# Side-chain replacements in a minibinder against a BPSL0067 family protein

The binder covers a varied surface on its target, a BPSL0067 family protein from Betaproteobacteria: a lysine-bearing helix, strands with mixed polar and nonpolar side chains, and loops carrying aromatic and charged groups.

Target sequence: MVDANDAKKNVKDKIYVGESHECVAVVKYFAKAPQTIIWKKGARVKGNTDIRSGTAIATFDSRGKFHGHAAIYINQTPAGINVYDQWNGMDGNGVPLHLRTIPFRGYGYPSNDGDQFYVIE

The 69-residue binder consists of an N-terminal loop and two helices.

Starting binder: GGYNYNEGALDEEFFEDMREFLNRMEKKLKKKKKKASGKKKAMIEDQLESIKIQKKVADEQEKAFRAAQ

A model of the two together, with the target as the first chain:
Amino acid sequence: MVDANDAKKNVKDKIYVGESHECVAVVKYFAKAPQTIIWKKGARVKGNTDIRSGTAIATFDSRGKFHGHAAIYINQTPAGINVYDQWNGMDGNGVPLHLRTIPFRGYGYPSNDGDQFYVIE
Amino acid sequence: GGYNYNEGALDEEFFEDMREFLNRMEKKLKKKKKKASGKKKAMIEDQLESIKIQKKVADEQEKAFRAAQ
């Protein structure tokens, strides 16, 4: 079990977590999520106050399969979802583990639109 | 159901870390936008719009957090 202080330290140290620099590695590392092919689309995040802090969340395609982005849910406000996430980038453009708010936009790419996130089941 | 990580609560450090991240990302993306075209440029523009919104949201969240202290 990974301590909450470990995530904060990883953010401060600007390091990637898990087996790769990909976004999915964050939820596998911290929340012990399995391989993505097993993931099922759970409850929608937006407006769902029952979601516990630390829950693995992701975006899914029209077939209900993982597609897009994954993150660790912290909480939400009417404006967006506060998360821990990371992503890989070509040509040194990847982003190590960090904190951000994914805004409730209702449009745009999945990683930039909190409306598109669901709990990973 | 679901998969969970035992995380820490929001604090003042959270907002400082988020601001640093957003400023760094904005700077990187503005540089890349100058060299990008087509779909790549559109993706960068969407990311920059998201960052603008994230900054506004972060400022509002921090204000609410401090008022609740």
């Amino acid at each position: 079990m990974v301590d909450a202080n470990d995530a904060k330290k990883n953010v401060k140290d600007k390091i990637y977590v898990g087996e790769s620099h990909e976004c999915v590695a964050v939820v596998k590392y911290f929340a012990k999520a399995p391989q993505t092919i097993i993931w099922k689309k759970g409850a929608r995040v937006k407006g769902n106050t029952d979601i516990r802090s630390g829950t693995a969340i992701a975006t899914f395609d029209s077939r209900g399969k993982f597609h897009g982005h994954a993150a660790i849910y912290i909480n939400q406000t009417p404006a967006g979802i506060n998360v821990y996430d990371q992503w890989n980038g070509m040509d040194g453009n990847g982003v190590p583990l960090h904190l951000r708010t994914i805004p409730f936009r209702g449009y745009g790419y999945p990683s930039n639109d909190g409306d598109q996130f669901y709990v990973i089941e | 159901g679901g998969y969970n990580y035992n995380e820490g609560a929001l604090d003042e450090e959270f907002f400082e870390d988020m601001r640093e991240f957003l400023n760094r990302m904005e700077k990187k993306l503005k540089k890349k936008k100058k060299k990008a075209s087509g779909k790549k440029k559109a993706m960068i523009e969407d990311q920059l719009e998201s960052i603008k919104i994230q900054k506004k949201v972060a400022d509002e969240q921090e204000k609410a957090f401090r008022a609740a202290q």

All structures and binding effects here are computed, not measured. Each trial modifies the running best, and replacements carry forward only where stated. Residues belong to the binder unless marked as the target's.

## Trial 1: M18H

Met18, in the first helix, rests against target Arg100 and Thr101. With histidine here, computed binding goes down. His18 keeps the arginine contact and hydrogen-bonds to the backbone of target Leu99, but loses the threonine. Flexible methionine probably fits this strand better than a polar ring.

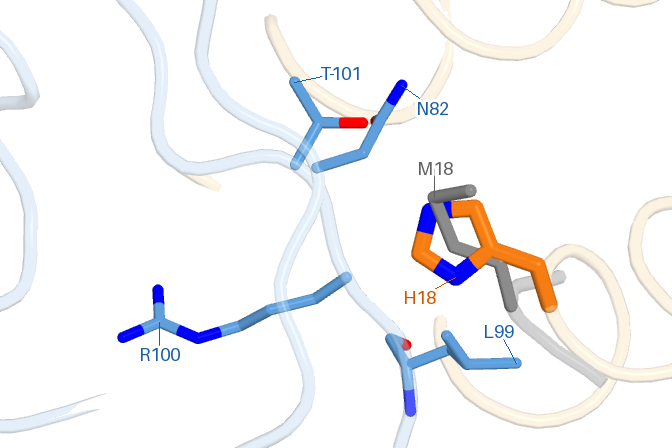
M18H near target Leu99, Arg100 and Thr101, with the old side chain gray, the new one orange and target residues blue. Each close-up shows one of several predicted models, with close polar atoms joined by dashes; the text counts only contacts that most of the models share.

## Trial 2: G1Y + Y5L

In the N-terminal loop, Gly1 grazes target Glu121, while Tyr5 contacts target Ala7, Phe30, Ala31, Gly54 and Ile72. Predicted affinity is essentially unchanged. Tyr1 takes over target Ala33 and Pro34 from binder Tyr3, and Leu5 shifts toward target Ile74 and Tyr84. The loop seems to trade one arrangement for a comparable one.

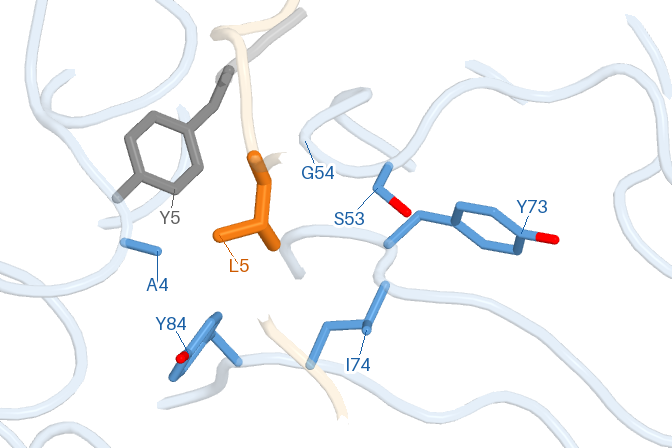
Y5L near target Ala4, Ile74 and Tyr84, with the old binder overlaid on the new pose.

## Trial 3: I53Q

Ile53, in the second helix, lies against target Pro103 and Arg105. The glutamine variant is a poorer predicted binder. Its placement on the target is too uncertain to read contacts from, but a polar amide plausibly suits the proline ring less well than isoleucine does.

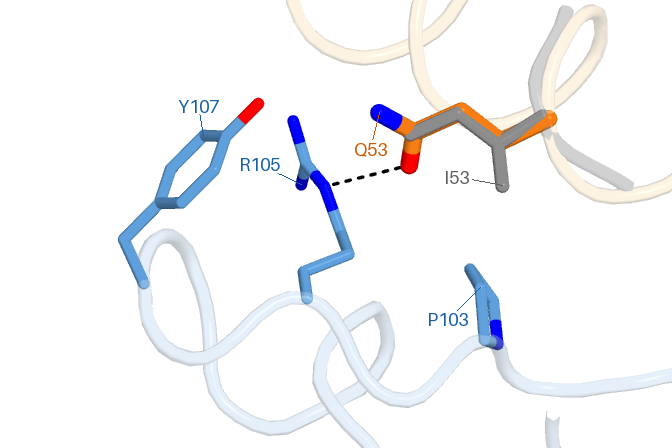
I53Q beside target Pro103, Arg105 and Tyr107.

## Trial 4: F21L

Phe21, in the first helix, meets target Trp87, Val95, His98 and Arg100. Computed binding holds about level. Leu21 retains the valine and histidine contacts, while binder Met25 picks up the tryptophan, which may compensate for the smaller side chain.

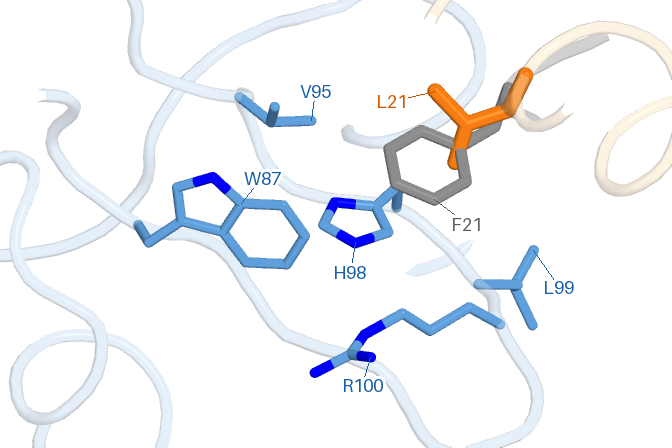
F21L among target Trp87, Val95, His98 and Arg100.

## Trial 5: F14H + E49D

Phe14, in the first helix, touches target Asn82 and Leu99. Glu49, in the second, forms a salt bridge with target Arg105 and a hydrogen bond with target Tyr107. Predicted affinity increases, and both replacements enter the running best.

His14 contacts target Lys8 and Leu99 and hydrogen-bonds to target Tyr84, while Asp49 preserves the glutamate's polar interactions. Histidine's new bond may matter, but neither replacement is tested alone.

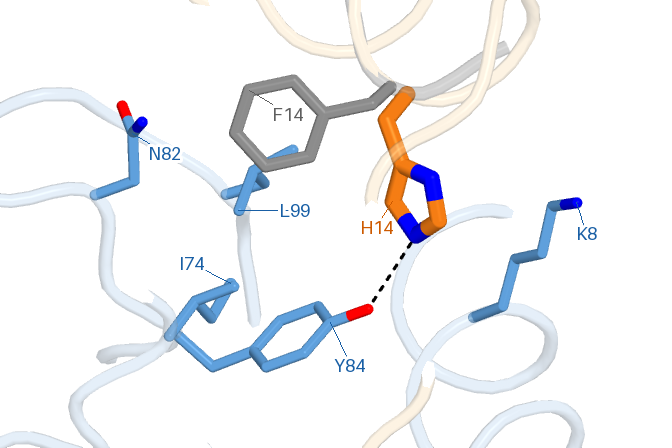
F14H near target Lys8, Tyr84 and Leu99.

## Trial 6: G2M + E13D + F21H

The backbone of loop residue Gly2 hydrogen-bonds to target Glu121. In the first helix, Glu13 pairs with target Lys8 and Lys12, and Phe21 touches target Val95, His98 and Arg100. Together, these replacements are expected to hurt binding.

Met2 meets target Val119 instead, Asp13 pairs only with target Lys12, and His21 loses the arginine. Reduced reach or added polarity could be responsible.

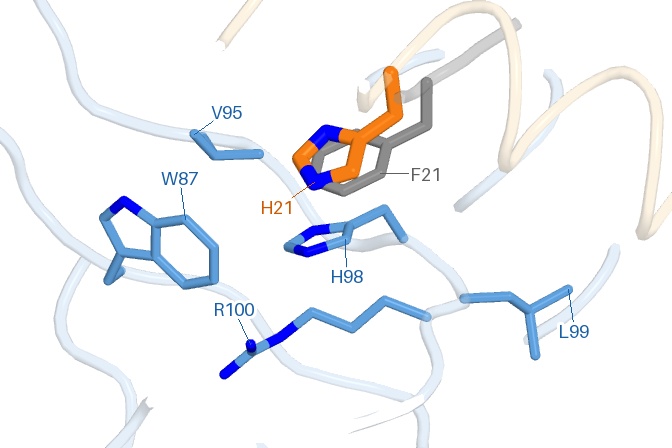
F21H beside target Val95, His98 and Arg100.

## Trial 7: K40R

Lys40, in the second helix, has no consistent target partner. Arginine leaves predicted affinity about the same. It forms a salt bridge with target Asp91, whose benefit may be offset by the cost of stripping water from the charges.

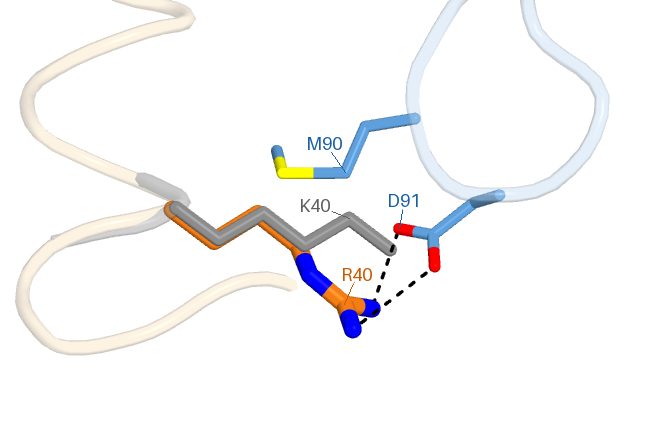
K40R near target Met90 and Asp91.

## Trial 8: L10H

Loop residue Leu10 nestles against target Ile74, Asn82 and Leu99. Computed binding goes down with this replacement. His10 touches target Ile74 and Tyr84, and binder Glu13 loses its salt bridge to target Lys8. A polar ring apparently fits these strands less well than leucine.

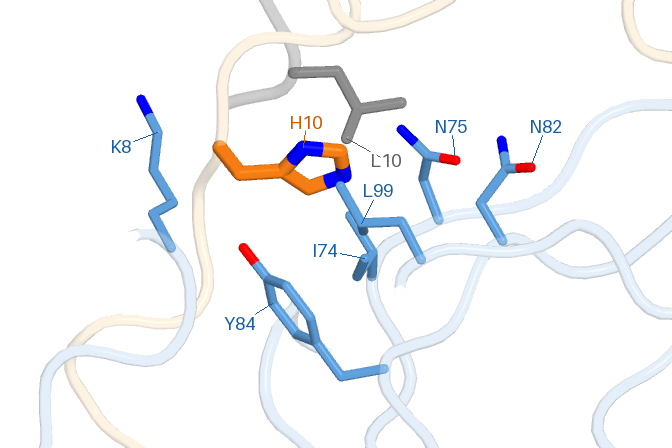
L10H among target Ile74, Asn82, Tyr84 and Leu99.

## Trial 9: N6V + R24Q

Asn6, in the loop, brushes target Met1, Asp3 and Ala4. Arg24, in the first helix, sits near the similarly charged target Lys14. The result is a poorer predicted binder.

Val6 remains peripheral, Gln24 finds no lasting partner, and binder Asn4 and Tyr5 lose hydrogen bonds to the target backbone. Disturbing the loop may outweigh any relief of charge repulsion.

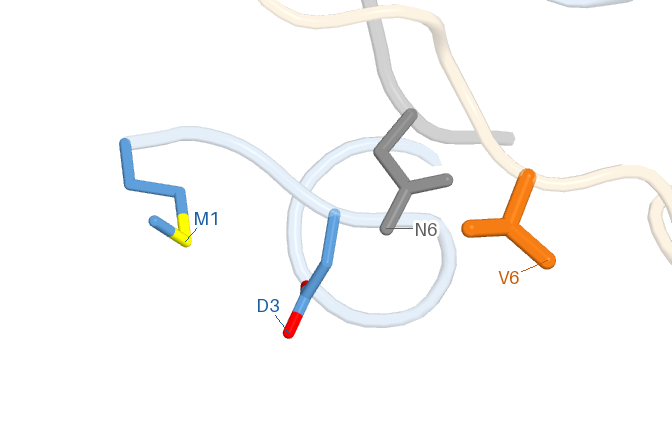
N6V near target Met1 and Asp3.

## Trial 10: D46E + Q54R

In the second helix, Asp46 forms a salt bridge with target Arg105 and hydrogen-bonds to target Asn112 and the target's Tyr109 backbone. Gln54 touches target Thr101 and Pro103. Predicted affinity decreases sharply.

No reliable bound arrangement emerges. Glutamate might overshoot a precise polar network, or Arg54 might be repelled by nearby target arginines, but the two effects cannot be separated.

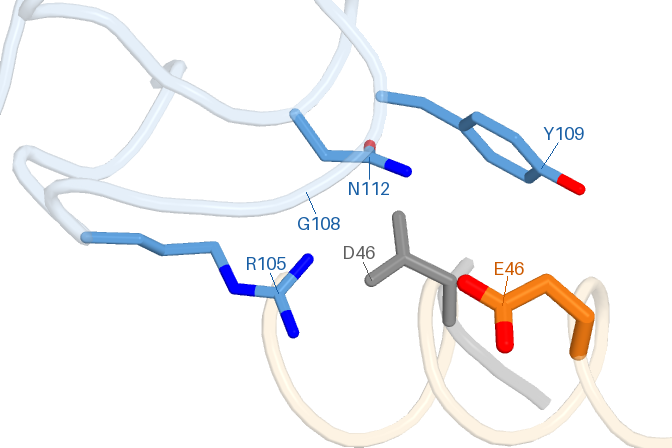
D46E beside target Arg105, Tyr109 and Asn112.

## Trial 11: N4D

Asn4, in the loop, touches target Gly54 and hydrogen-bonds to target Thr55 and the target's Ser53 backbone. Computed binding goes up, so aspartate is carried forward. Asp4 has no persistent partner, and the loop sheds other contacts while Gly8 gains a backbone hydrogen bond to target Asn75. These contacts do not readily explain the gain.

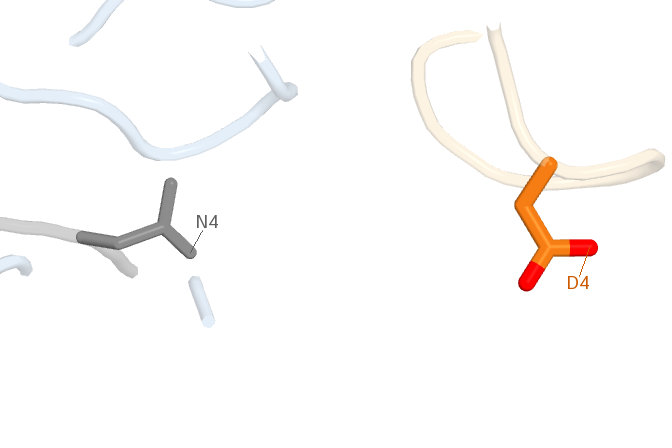
N4D with the old binder overlaid on the new pose and no target residue near enough to draw.

## Trial 12: Q47W

Gln47, in the second helix, only skims target Trp87 and Asn112. The tryptophan variant is a better predicted binder and becomes the running best. Its broad ring presses against target Trp87, Arg100 and Asn112, probably filling space that glutamine leaves open.

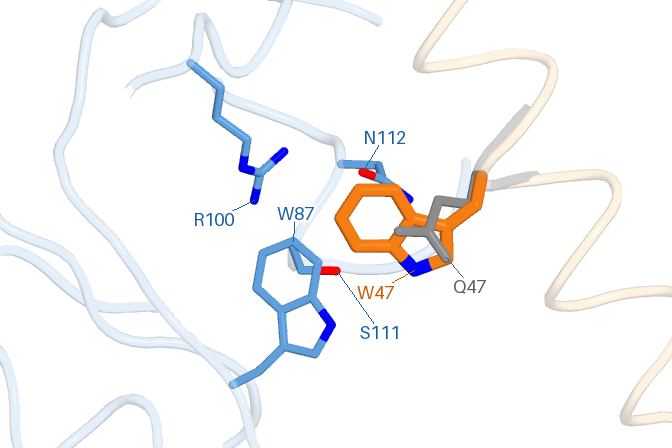
Q47W among target Trp87, Arg100 and Asn112.

## Trial 13: Q54M

Gln54 lies against target Thr101 and Pro103. Predicted affinity scarcely moves. Met54 trades the threonine for target Arg100, while binder Ser50 loses a hydrogen bond to target Asn112, so gains and losses may cancel.

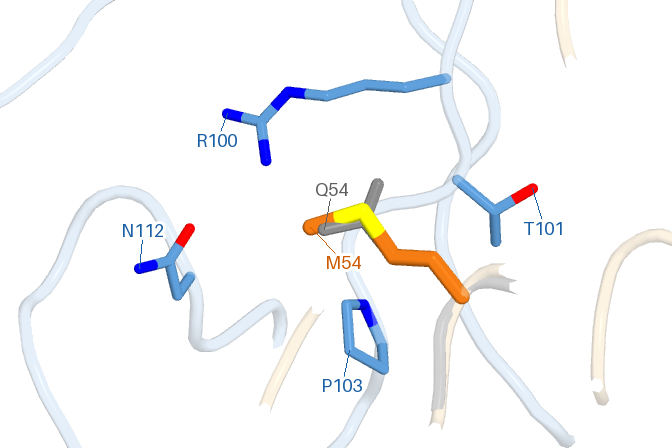
Q54M near target Arg100, Thr101 and Pro103.

## Trial 14: K28R + K40R + Q54M

Lys28, in the first helix, and Lys40 lack regular target partners, while Gln54 touches target Thr101 and Pro103. This combination is expected to help binding, and all three replacements join the running best.

Arg28 forms a salt bridge with target Asp91 and hydrogen-bonds to the backbone of target Asn93 and Gly94. Arg40 also touches that aspartate, and Met54 spans target Arg100, Thr101 and Pro103. Since K40R and Q54M were each neutral earlier, Arg28 is a plausible contributor, but it is never isolated and the three may cooperate.

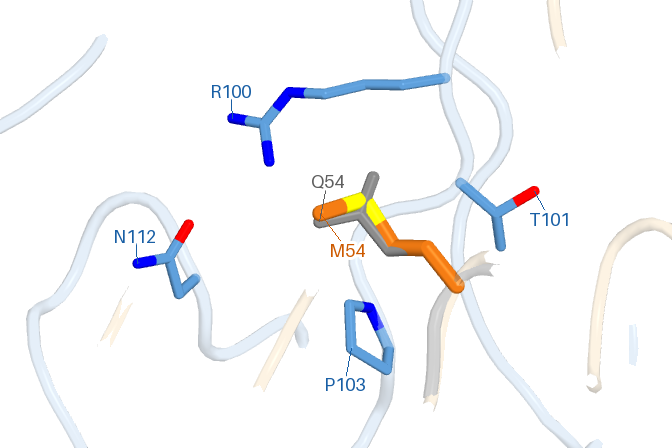
Q54M beside target Arg100, Thr101, Pro103 and Asn112.

## Trial 15: L10F + D17L + K32M

Leu10 now touches target Asn82. In the first helix, Asp17 pairs with target Lys12, while Lys32 contacts target Asp91 and hydrogen-bonds to target Asn93. Predicted affinity decreases.

Phe10 adds target Ile74, Leu17 lies against target Lys8, Val11 and Lys12, and Met32 meets target Met90 and Asp91. The extra nonpolar contact may not repay the polar interactions lost at positions 17 and 32.

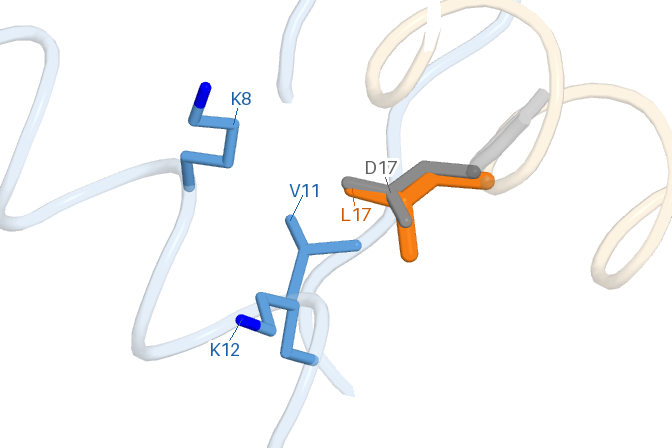
D17L near target Lys8, Val11 and Lys12.

## Trial 16: E7L + E60M

Loop residue Glu7 lightly brushes target Met1 and Ser53, and Glu60, in the second helix, has no stable partner. With both replaced, computed binding goes down. Leu7 reaches target Ser53, Gly54, Ile74 and Tyr84, while Met60 stays unengaged. Gly8 loses its bond to target Asn75, suggesting an unfavorable loop shift.

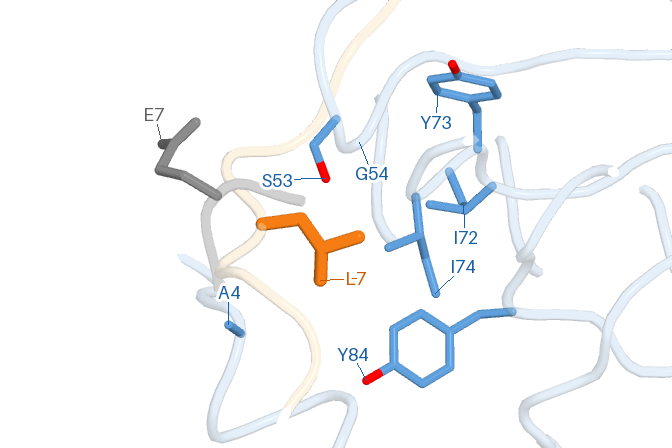
E7L near target Ser53, Ile74 and Tyr84, with the old binder overlaid on the new pose.

## Trial 17: E7L

Glu7, at the fringe of target Met1 and Ser53, is now replaced alone. This too is a poorer predicted binder, so the decline does not require E60M. Leu7 makes the same contacts, and the Gly8 bond again disappears. Gly2 and Tyr3 regain contacts shed with N4D, so leucine may partly undo that loop rearrangement.

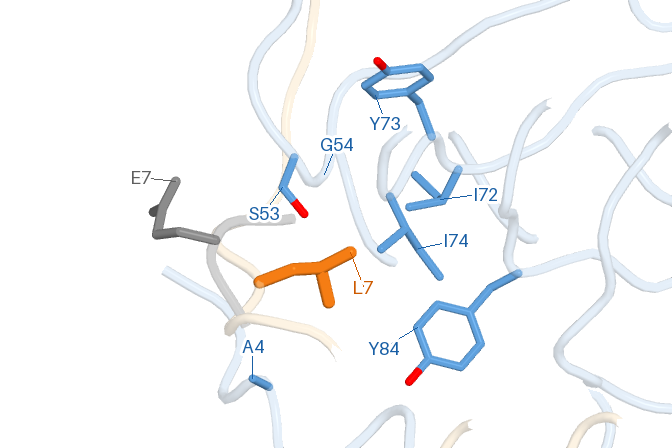
E7L beside target Gly54, Ile74 and Tyr84, with the old binder superimposed on the new pose.

## The final design and what the target favors

The overall best comes from trial 14 and carries N4D + F14H + K28R + K40R + Q47W + E49D + Q54M. It is a far better predicted binder than the start, with a confidently modelled interface.

Final binder: GGYDYNEGALDEEHFEDMREFLNRMEKRLKKKKKKASGKRKAMIEDWLDSIKIMKKVADEQEKAFRAAQ

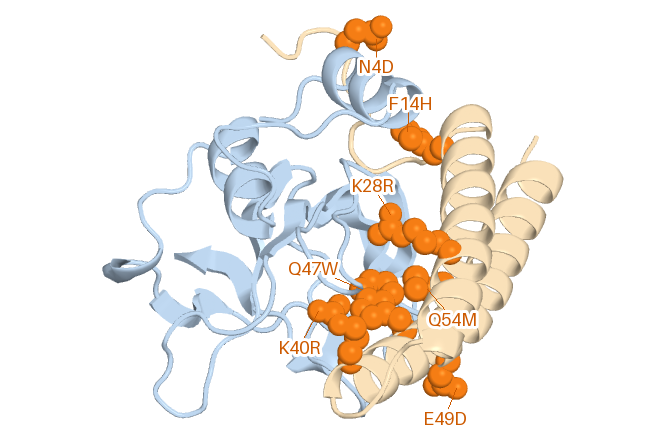
The final complex, with the target pale blue, the binder pale orange and side chains that differ from the start as orange spheres.

The predictions favor a nonpolar center: Met18, Phe21, Trp47 and Ile53 cover the region around target Trp87, Arg100 and Pro103, with Leu10 on the neighboring strands. Position 47 benefits from a large aromatic ring, position 21 tolerates leucine, and position 54 accepts glutamine or methionine.

Around this center, the favored designs have matched polar groups. Acidic residues at 11, 13 and 17 face target Lys8 and Lys12, and His14 bonds to target Tyr84. Aspartates at 46 and 49 meet target Arg105, and basic residues at 28, 32 and 40 surround target Asp91. Several of these preferences rest only on modelled contacts or combined replacements.

The predictions argue against histidine at 10 or 18, glutamine at 53, and especially D46E + Q54R. In the N-terminal loop they favor Asp4 and Glu7, even though asparagine and leucine at those positions touch more of the target.